The target is a ricin-type beta-trefoil lectin protein from Streptomyces.

Target sequence: MKILKTALMTASALAMAAGMTLSSSASASATSTNEFVNQNGNHCLAIDMGQEYQVLAILWTCNHNPDQQWHVADRKGSDGGGTYYEIKNGYGQCLGTWQGATGNGTSVVGWECNGNPDQQWYVDTVSSDPRYSAIRSHAAWANGDGNKCLAQYNGSGDGAPVVIWDCNGNSDQHWMRVG

Starting design: DEEERAELLRQIKRVATMITVLLDMLEDPINGGDDDDNHPDSDDDSTEEAIETILKQIEDLIEELEELIEELAEA

The starting design is a 75-residue minibinder with two helices joined by a long loop. On helix 1, M18, V21 and M25 cover a hydrophobic stretch formed by the target's L56, W98, Y153 and P161. Helix 2 runs from the target's W165 past N104, T106 and S107 to W98, mixing packing with hydrogen bonds.

All structures here are predicted, and every effect on binding is computed from them rather than measured. Each trial is compared with the template, the best design up to that point. Changes always refer to binder residues.

## Trial 1

The changes are L22A+D60N+L61F+E67Q. L61 rests on the target's W98, D60 grazes W98 and Q99, L22 grazes S107, and E67 has no stable contact. Predicted binding is weaker, and the template stays. The variant cannot be placed on the target with confidence, so no contacts are available to explain the loss.

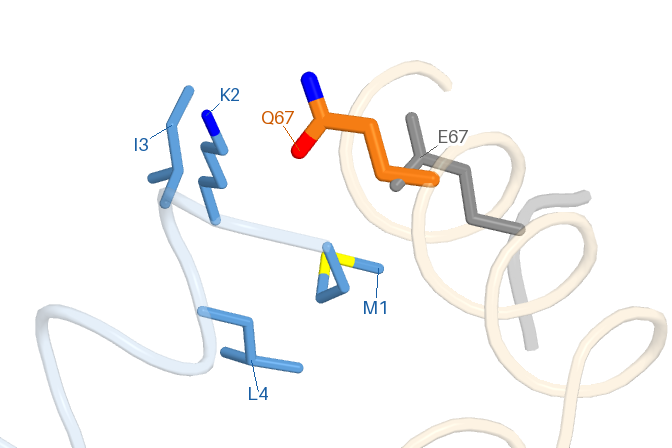
The E67Q site and target residues M1 to L4, with the old side chain in gray, the new one in orange and the target in blue. Dashes in these pictures mark polar contacts in a single prediction; the text goes by what most predictions agree on, which may be fewer bonds.

## Trial 2

In N38G+T53V+Q57E+D60E, loop residue N38 starts without a lasting contact. On helix 2, T53 lies against the target's T106 and hydrogen bonds to the N104 backbone, Q57 touches W98 and hydrogen bonds to S107, and D60 just reaches W98 and Q99. Computed binding goes up, making this the template.

V53 keeps the T106 packing without the hydrogen bond, E57 preserves the bonds to S107, and G38 brushes the surface near W165. E60 now hydrogen bonds to W98, plausibly because glutamate reaches farther than aspartate. The binder also shifts, bringing its Q11 and R14 onto the target's Y53, so no single change can be credited.

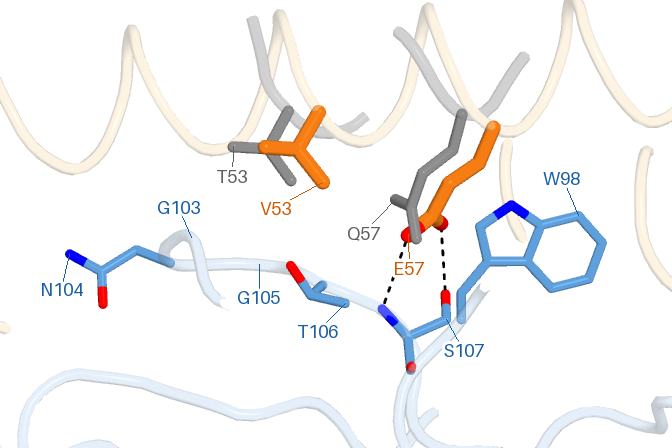
Q57E and T53V beside the target's W98 and G103 to S107.

## Trial 3

T17R+I30P alters a helix 1 residue with no steady contact and a loop residue that skims the target's Y153 and N154. Predicted affinity rises, and both changes are carried forward.

R17 forms a salt bridge with the target's D48 and lies along M49. P30 packs against Y153 and W165, and the binder's R14 meets V55 as the pose adjusts. Both changes could contribute: arginine spans the gap to an acidic partner, while the proline ring suits aromatic surfaces.

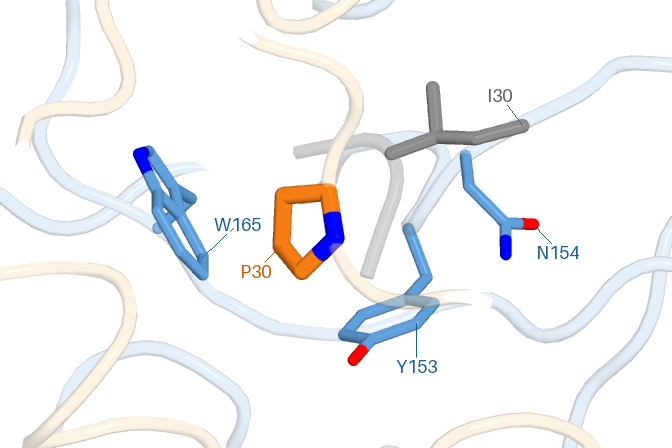
I30P with the target's Y153, N154 and W165.

## Trial 4

M25N+D28E involves two residues with backbone hydrogen bonds to the target, M25 to Y153 and D28 to N154. M25 also packs against Y153 and P161. Predicted binding is much weaker, so the template is kept.

These contacts all persist, although the binder's R14 loses its hydrogen bond to the target's Q54 backbone. Small, polar asparagine may cover the two rings less well than methionine, but the local contacts do not explain so large a drop.

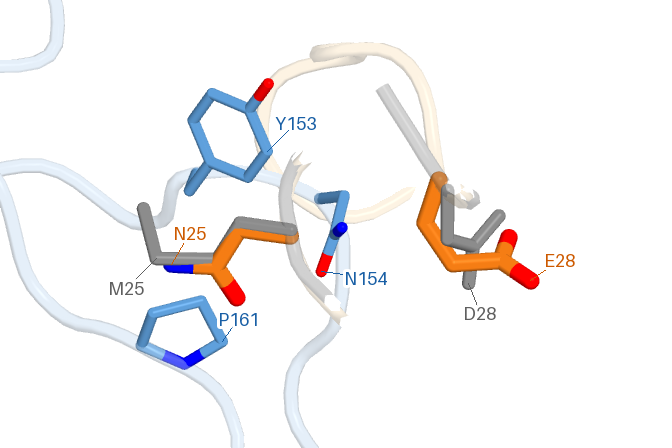
M25N and D28E near the target's Y153, N154 and P161, with the old binder laid onto the new pose.

## Trial 5

The changes are R17H+H39F+S46K+E57A. R17 pairs with the target's D48, H39 packs and hydrogen bonds around Q152 and Y153, S46 touches W165, and E57 bonds to S107 beside W98. The set is predicted to be deleterious and is dropped.

K46 gains a salt bridge with D166, but H17 offers D48 only a hydrogen bond, F39 loses contact and A57 gives up S107. The binder moves, and its R14 leaves Q54 and V55. The losses probably outweigh the new charge pair.

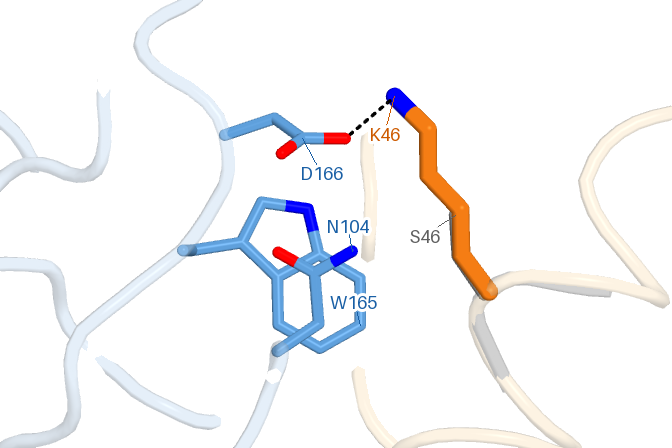
S46K beside the target's N104, W165 and D166.

## Trial 6

P40A+D41H lies in the loop, where P40 touches the target's N170 and D41 grazes N168 and N170. Predicted binding is essentially unchanged, and the template stays. Neither replacement holds a contact, suggesting that the old ones contribute little.

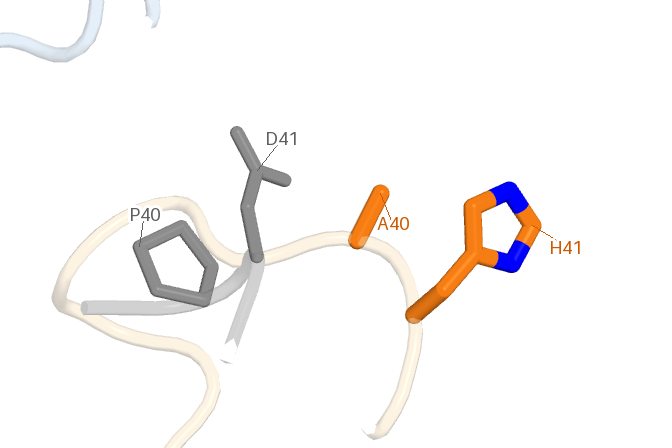
D41H and P40A, with the old binder laid onto the new pose and no target residue close enough to draw.

## Trial 7

G38A+D41S replaces a loop glycine with no stable contact and the aspartate that skims the target's N168 and N170. The pair is predicted to be about neutral and is not kept. Neither new residue engages the target, consistent with a tolerant stretch of loop.

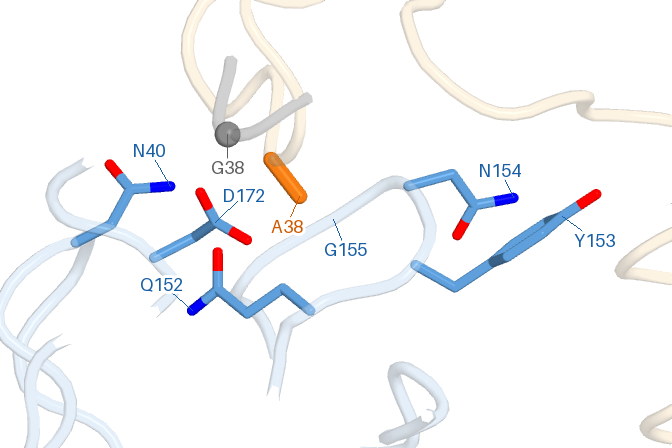
G38A near the target's Q152 to G155 and D172.

## Trial 8

In R14F+I54L, R14 initially packs against the target's M49 and V55 and hydrogen bonds to the Q54 backbone, while I54 rests on Y153. Predicted affinity falls sharply, and the pair is discarded.

L54 still meets Y153. In a shifted pose, F14 lies against L4, Y53 and V55, but its ring cannot donate the hydrogen bond. That loss is a plausible cause, though the altered branching at position 54 may also matter.

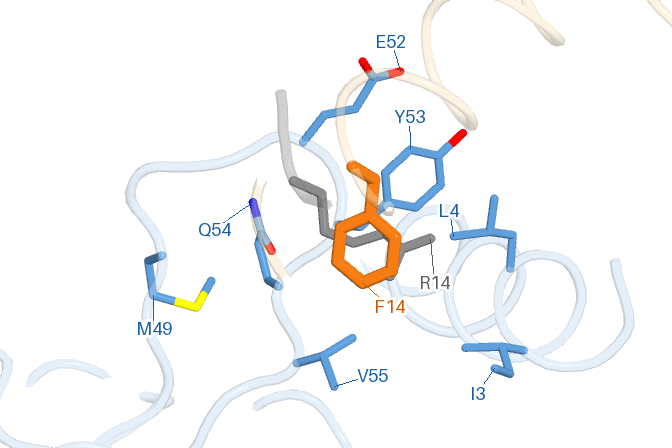
R14F with the target's L4, M49 and E52 to V55.

## Trial 9

The changes are R17K+M18E+L22F+D41E. R17 contacts the target's D48 and M49, M18 covers L56 and W98, and L22 and D41 lightly touch S107 and N168/N170, respectively. Computed binding goes down steeply, leaving the template in place.

F22 reaches L56, W98 and S107, but E18 loses L56, and K17 and E41 hold no contact. The pose moves, taking the binder's R14 off Q54 and V55. A carboxylate in a hydrophobic patch is probably costly, and lysine's charge alone does not preserve the D48 bridge here.

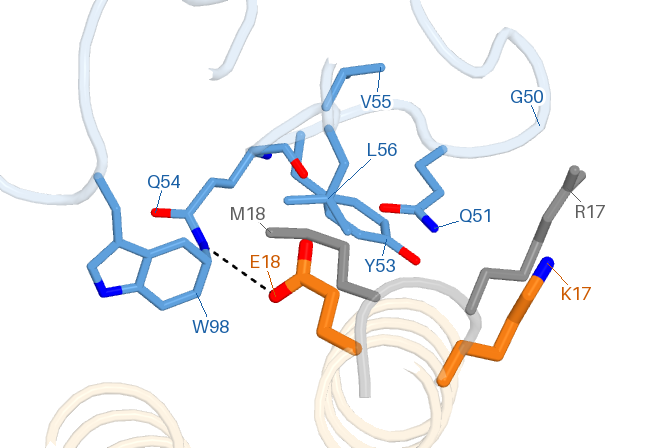
M18E and R17K near the target's Y53 to L56 and W98.

## Trial 10

D28H+S46A affects the loop residue with a backbone hydrogen bond to the target's N154 and a helix 2 residue on W165. Predicted binding is improved, and this becomes the template.

Both contacts are retained, so they do not account for the gain. Alanine may favor the helix and suit the tryptophan surface better than serine, but the two changes are not tested separately.

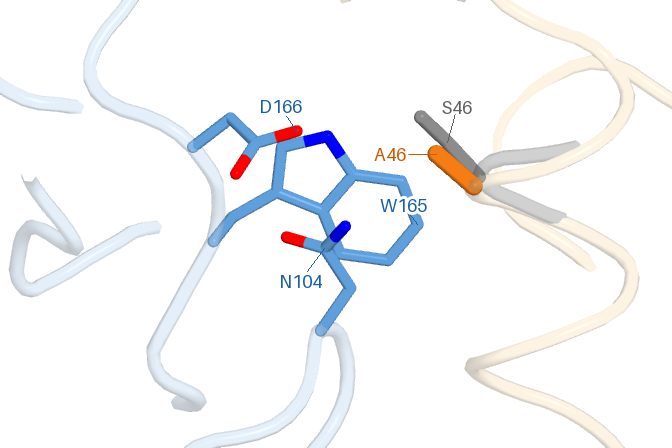
S46A with the target's N104, W165 and D166, with the old binder laid onto the new pose.

## Trial 11

A16L+D37E replaces two residues without steady contacts, in helix 1 and the loop. Computed binding stays about level, and neither is adopted. E37 brushes the target's N170 and S171, and the binder's N31 and G32 gain backbone hydrogen bonds to Y153. These extra loop contacts apparently add little.

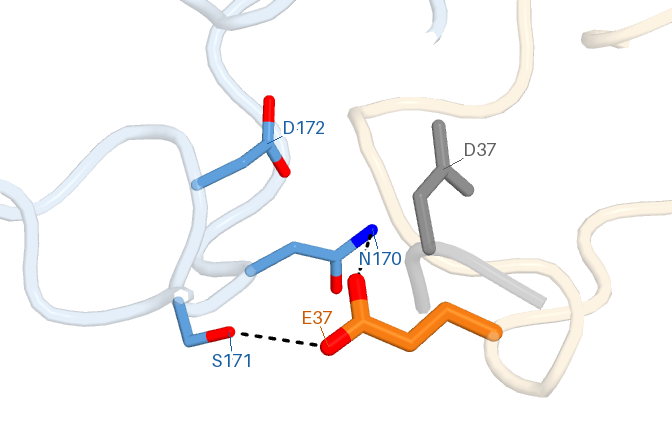
D37E near the target's N170, S171 and D172, with the old binder laid onto the new pose.

## Trial 12

In R17T+P40I+A46D+E60G, R17 starts paired with the target's D48, A46 on W165 and E60 bonded to W98, while P40 is free. Predicted binding is reduced, so the template stands.

T17, I40 and G60 make no lasting contacts. D46 hydrogen bonds to N104, but the binder's E49 loses its own bond there, and D46 sits near the target's D166. Charge repulsion and the lost polar contacts may all contribute.

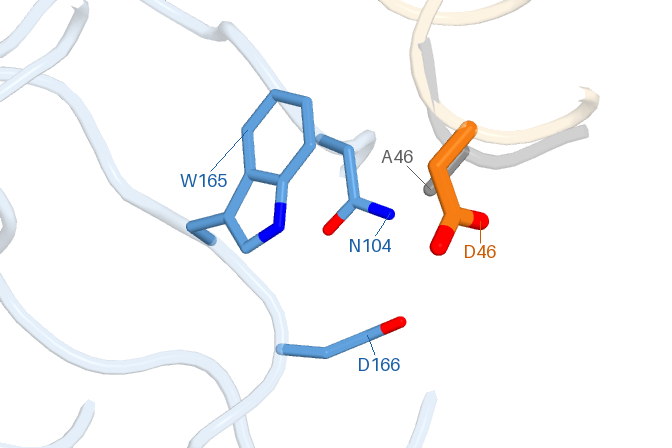
A46D beside the target's N104, W165 and D166.

## Trial 13

R17M+L61G replaces the arginine on the target's D48 and M49 and the leucine on W98. The pair is predicted to be strongly deleterious and is set aside.

M17 only grazes M49, G61 has no side chain to cover W98, and the binder shifts, breaking R14's bond to Q54. Weakening the hold of both helices together probably explains the size of the loss.

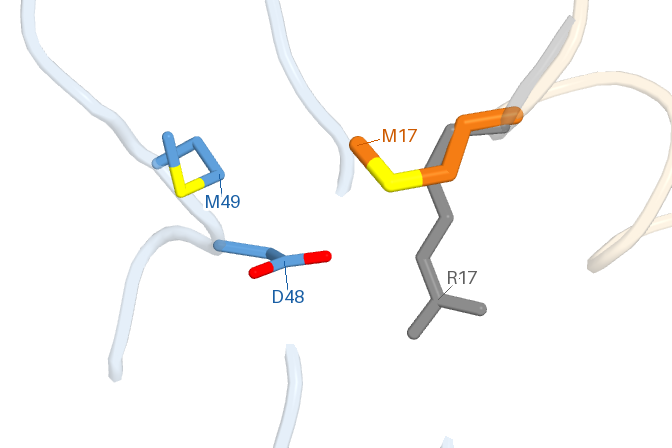
R17M with the target's D48 and M49.

## Trial 14

V21I+E74A combines a residue packed on the target's L56 with one that has no steady contact. Predicted affinity holds roughly steady, and the template is retained. I21 still meets L56, so the extra carbon seems to fit without adding much.

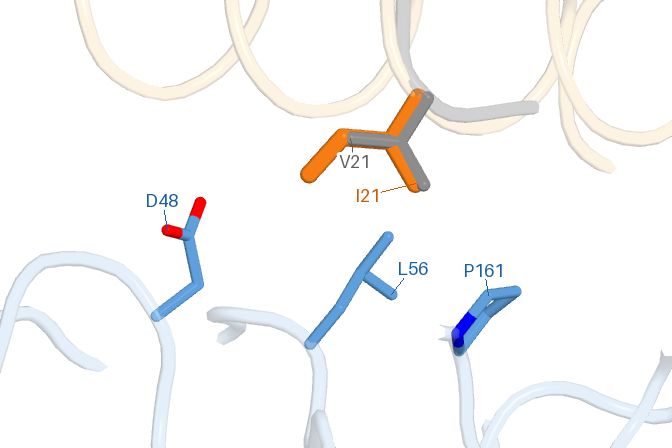
V21I among the target's D48, L56 and P161.

## Trial 15

H39I+I62L alters the loop and helix 2, at residues with no stable contact in the current template. Predicted binding is about the same, and the changes are not kept. Neither replacement engages the target, which likely explains the lack of effect.

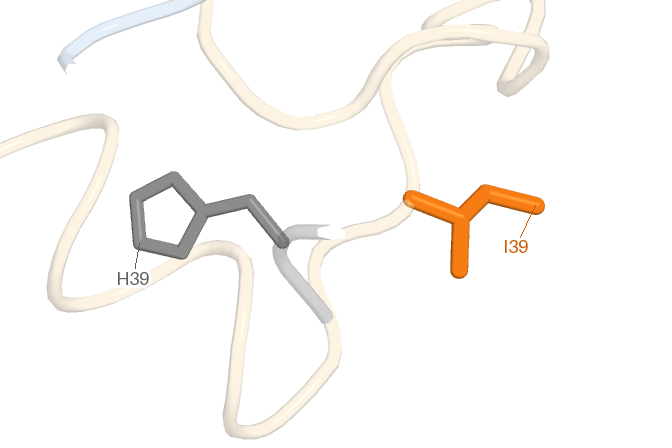
H39I, with the old binder laid onto the new pose and no target residue near enough to show.

## Trial 16

L23I+H39I pairs the same loop change with one in helix 1, where L23 also lacks a steady contact. The result is predicted to be roughly neutral, and the template stays. Both isoleucines remain off the target. The binder's R14 picks up Y53, with no evident benefit.

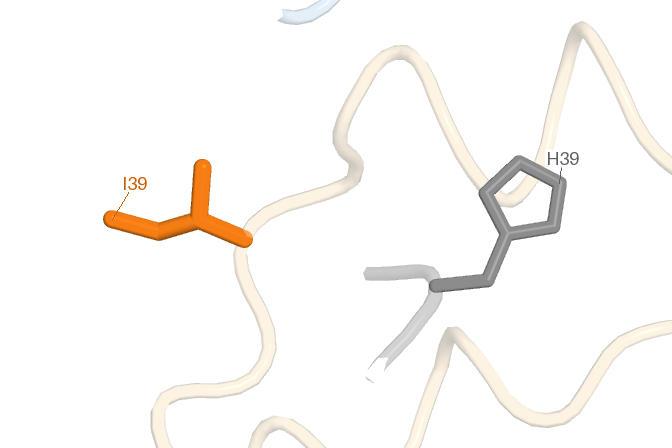
H39I with the old binder laid onto the new pose and no target residue in drawing range.

## Trial 17

In L22M+A50V, L22 initially grazes the target's S107 and A50 sits against W165. Predicted affinity falls substantially, and the pair is dropped.

M22 reaches L56, and V50 touches N104 as well as W165. However, the pose shifts, and the binder loses its R14 bond to Q54, A46 packing on W165 and E49 packing on G103. Valine may be too bulky for this spot, although M22 could also displace the helices.

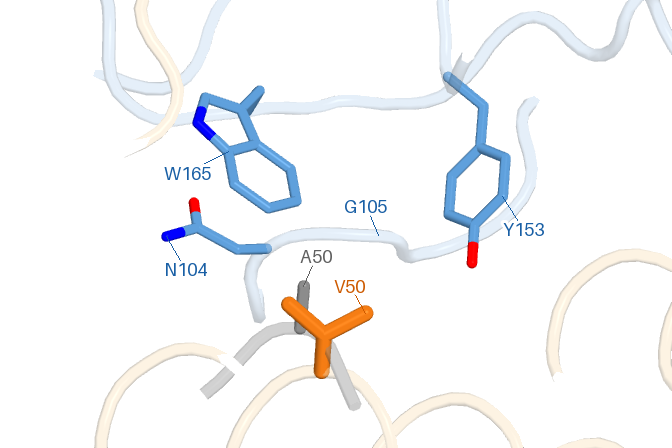
A50V among the target's N104, G105, Y153 and W165.

## What the predictions favor

The best design comes from trial 10 and carries T17R+D28H+I30P+N38G+S46A+T53V+Q57E+D60E. Its modelled interface is confident, and its predicted binding is far stronger than that of the start.

Final design: DEEERAELLRQIKRVARMITVLLDMLEHPPNGGDDDDGHPDSDDDATEEAIEVILKEIEELIEELEELIEELAEA

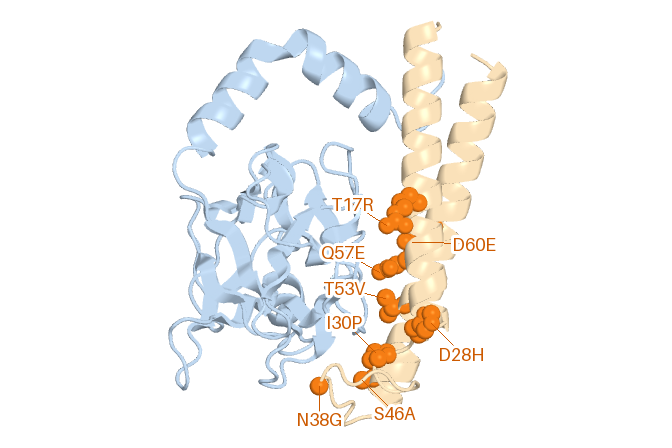
The final complex, with the target in pale blue, the binder in pale orange and side chains that differ from the start as orange spheres.

Since changes always come in groups, individual preferences are inferences. On helix 1, the predictions favor arginine at 17 for the target's D48 and at 14 for the Q54 backbone. Every trial replacing R17 lowers predicted binding, and every large drop involves losing the R14 hydrogen bond.

The hydrophobic center favors nonpolar binder residues: M18 and L61 on W98, valine or isoleucine at 21 on L56, and M25, P30 and I54 around Y153. Along helix 2, small alanines at 46 and 50 suit W165, V53 covers T106, and glutamates at 49, 57 and 60 hydrogen bond to N104, S107 and W98, respectively. Loop positions 37 to 41 tolerate the later substitutions tried, with little to gain.

The predictions argue against polar or charged residues at 18 and 25, either charge at 46, more bulk at 22 and 50, and removing the side chain at 61. New contacts are not expected to help when they displace those already holding the helices.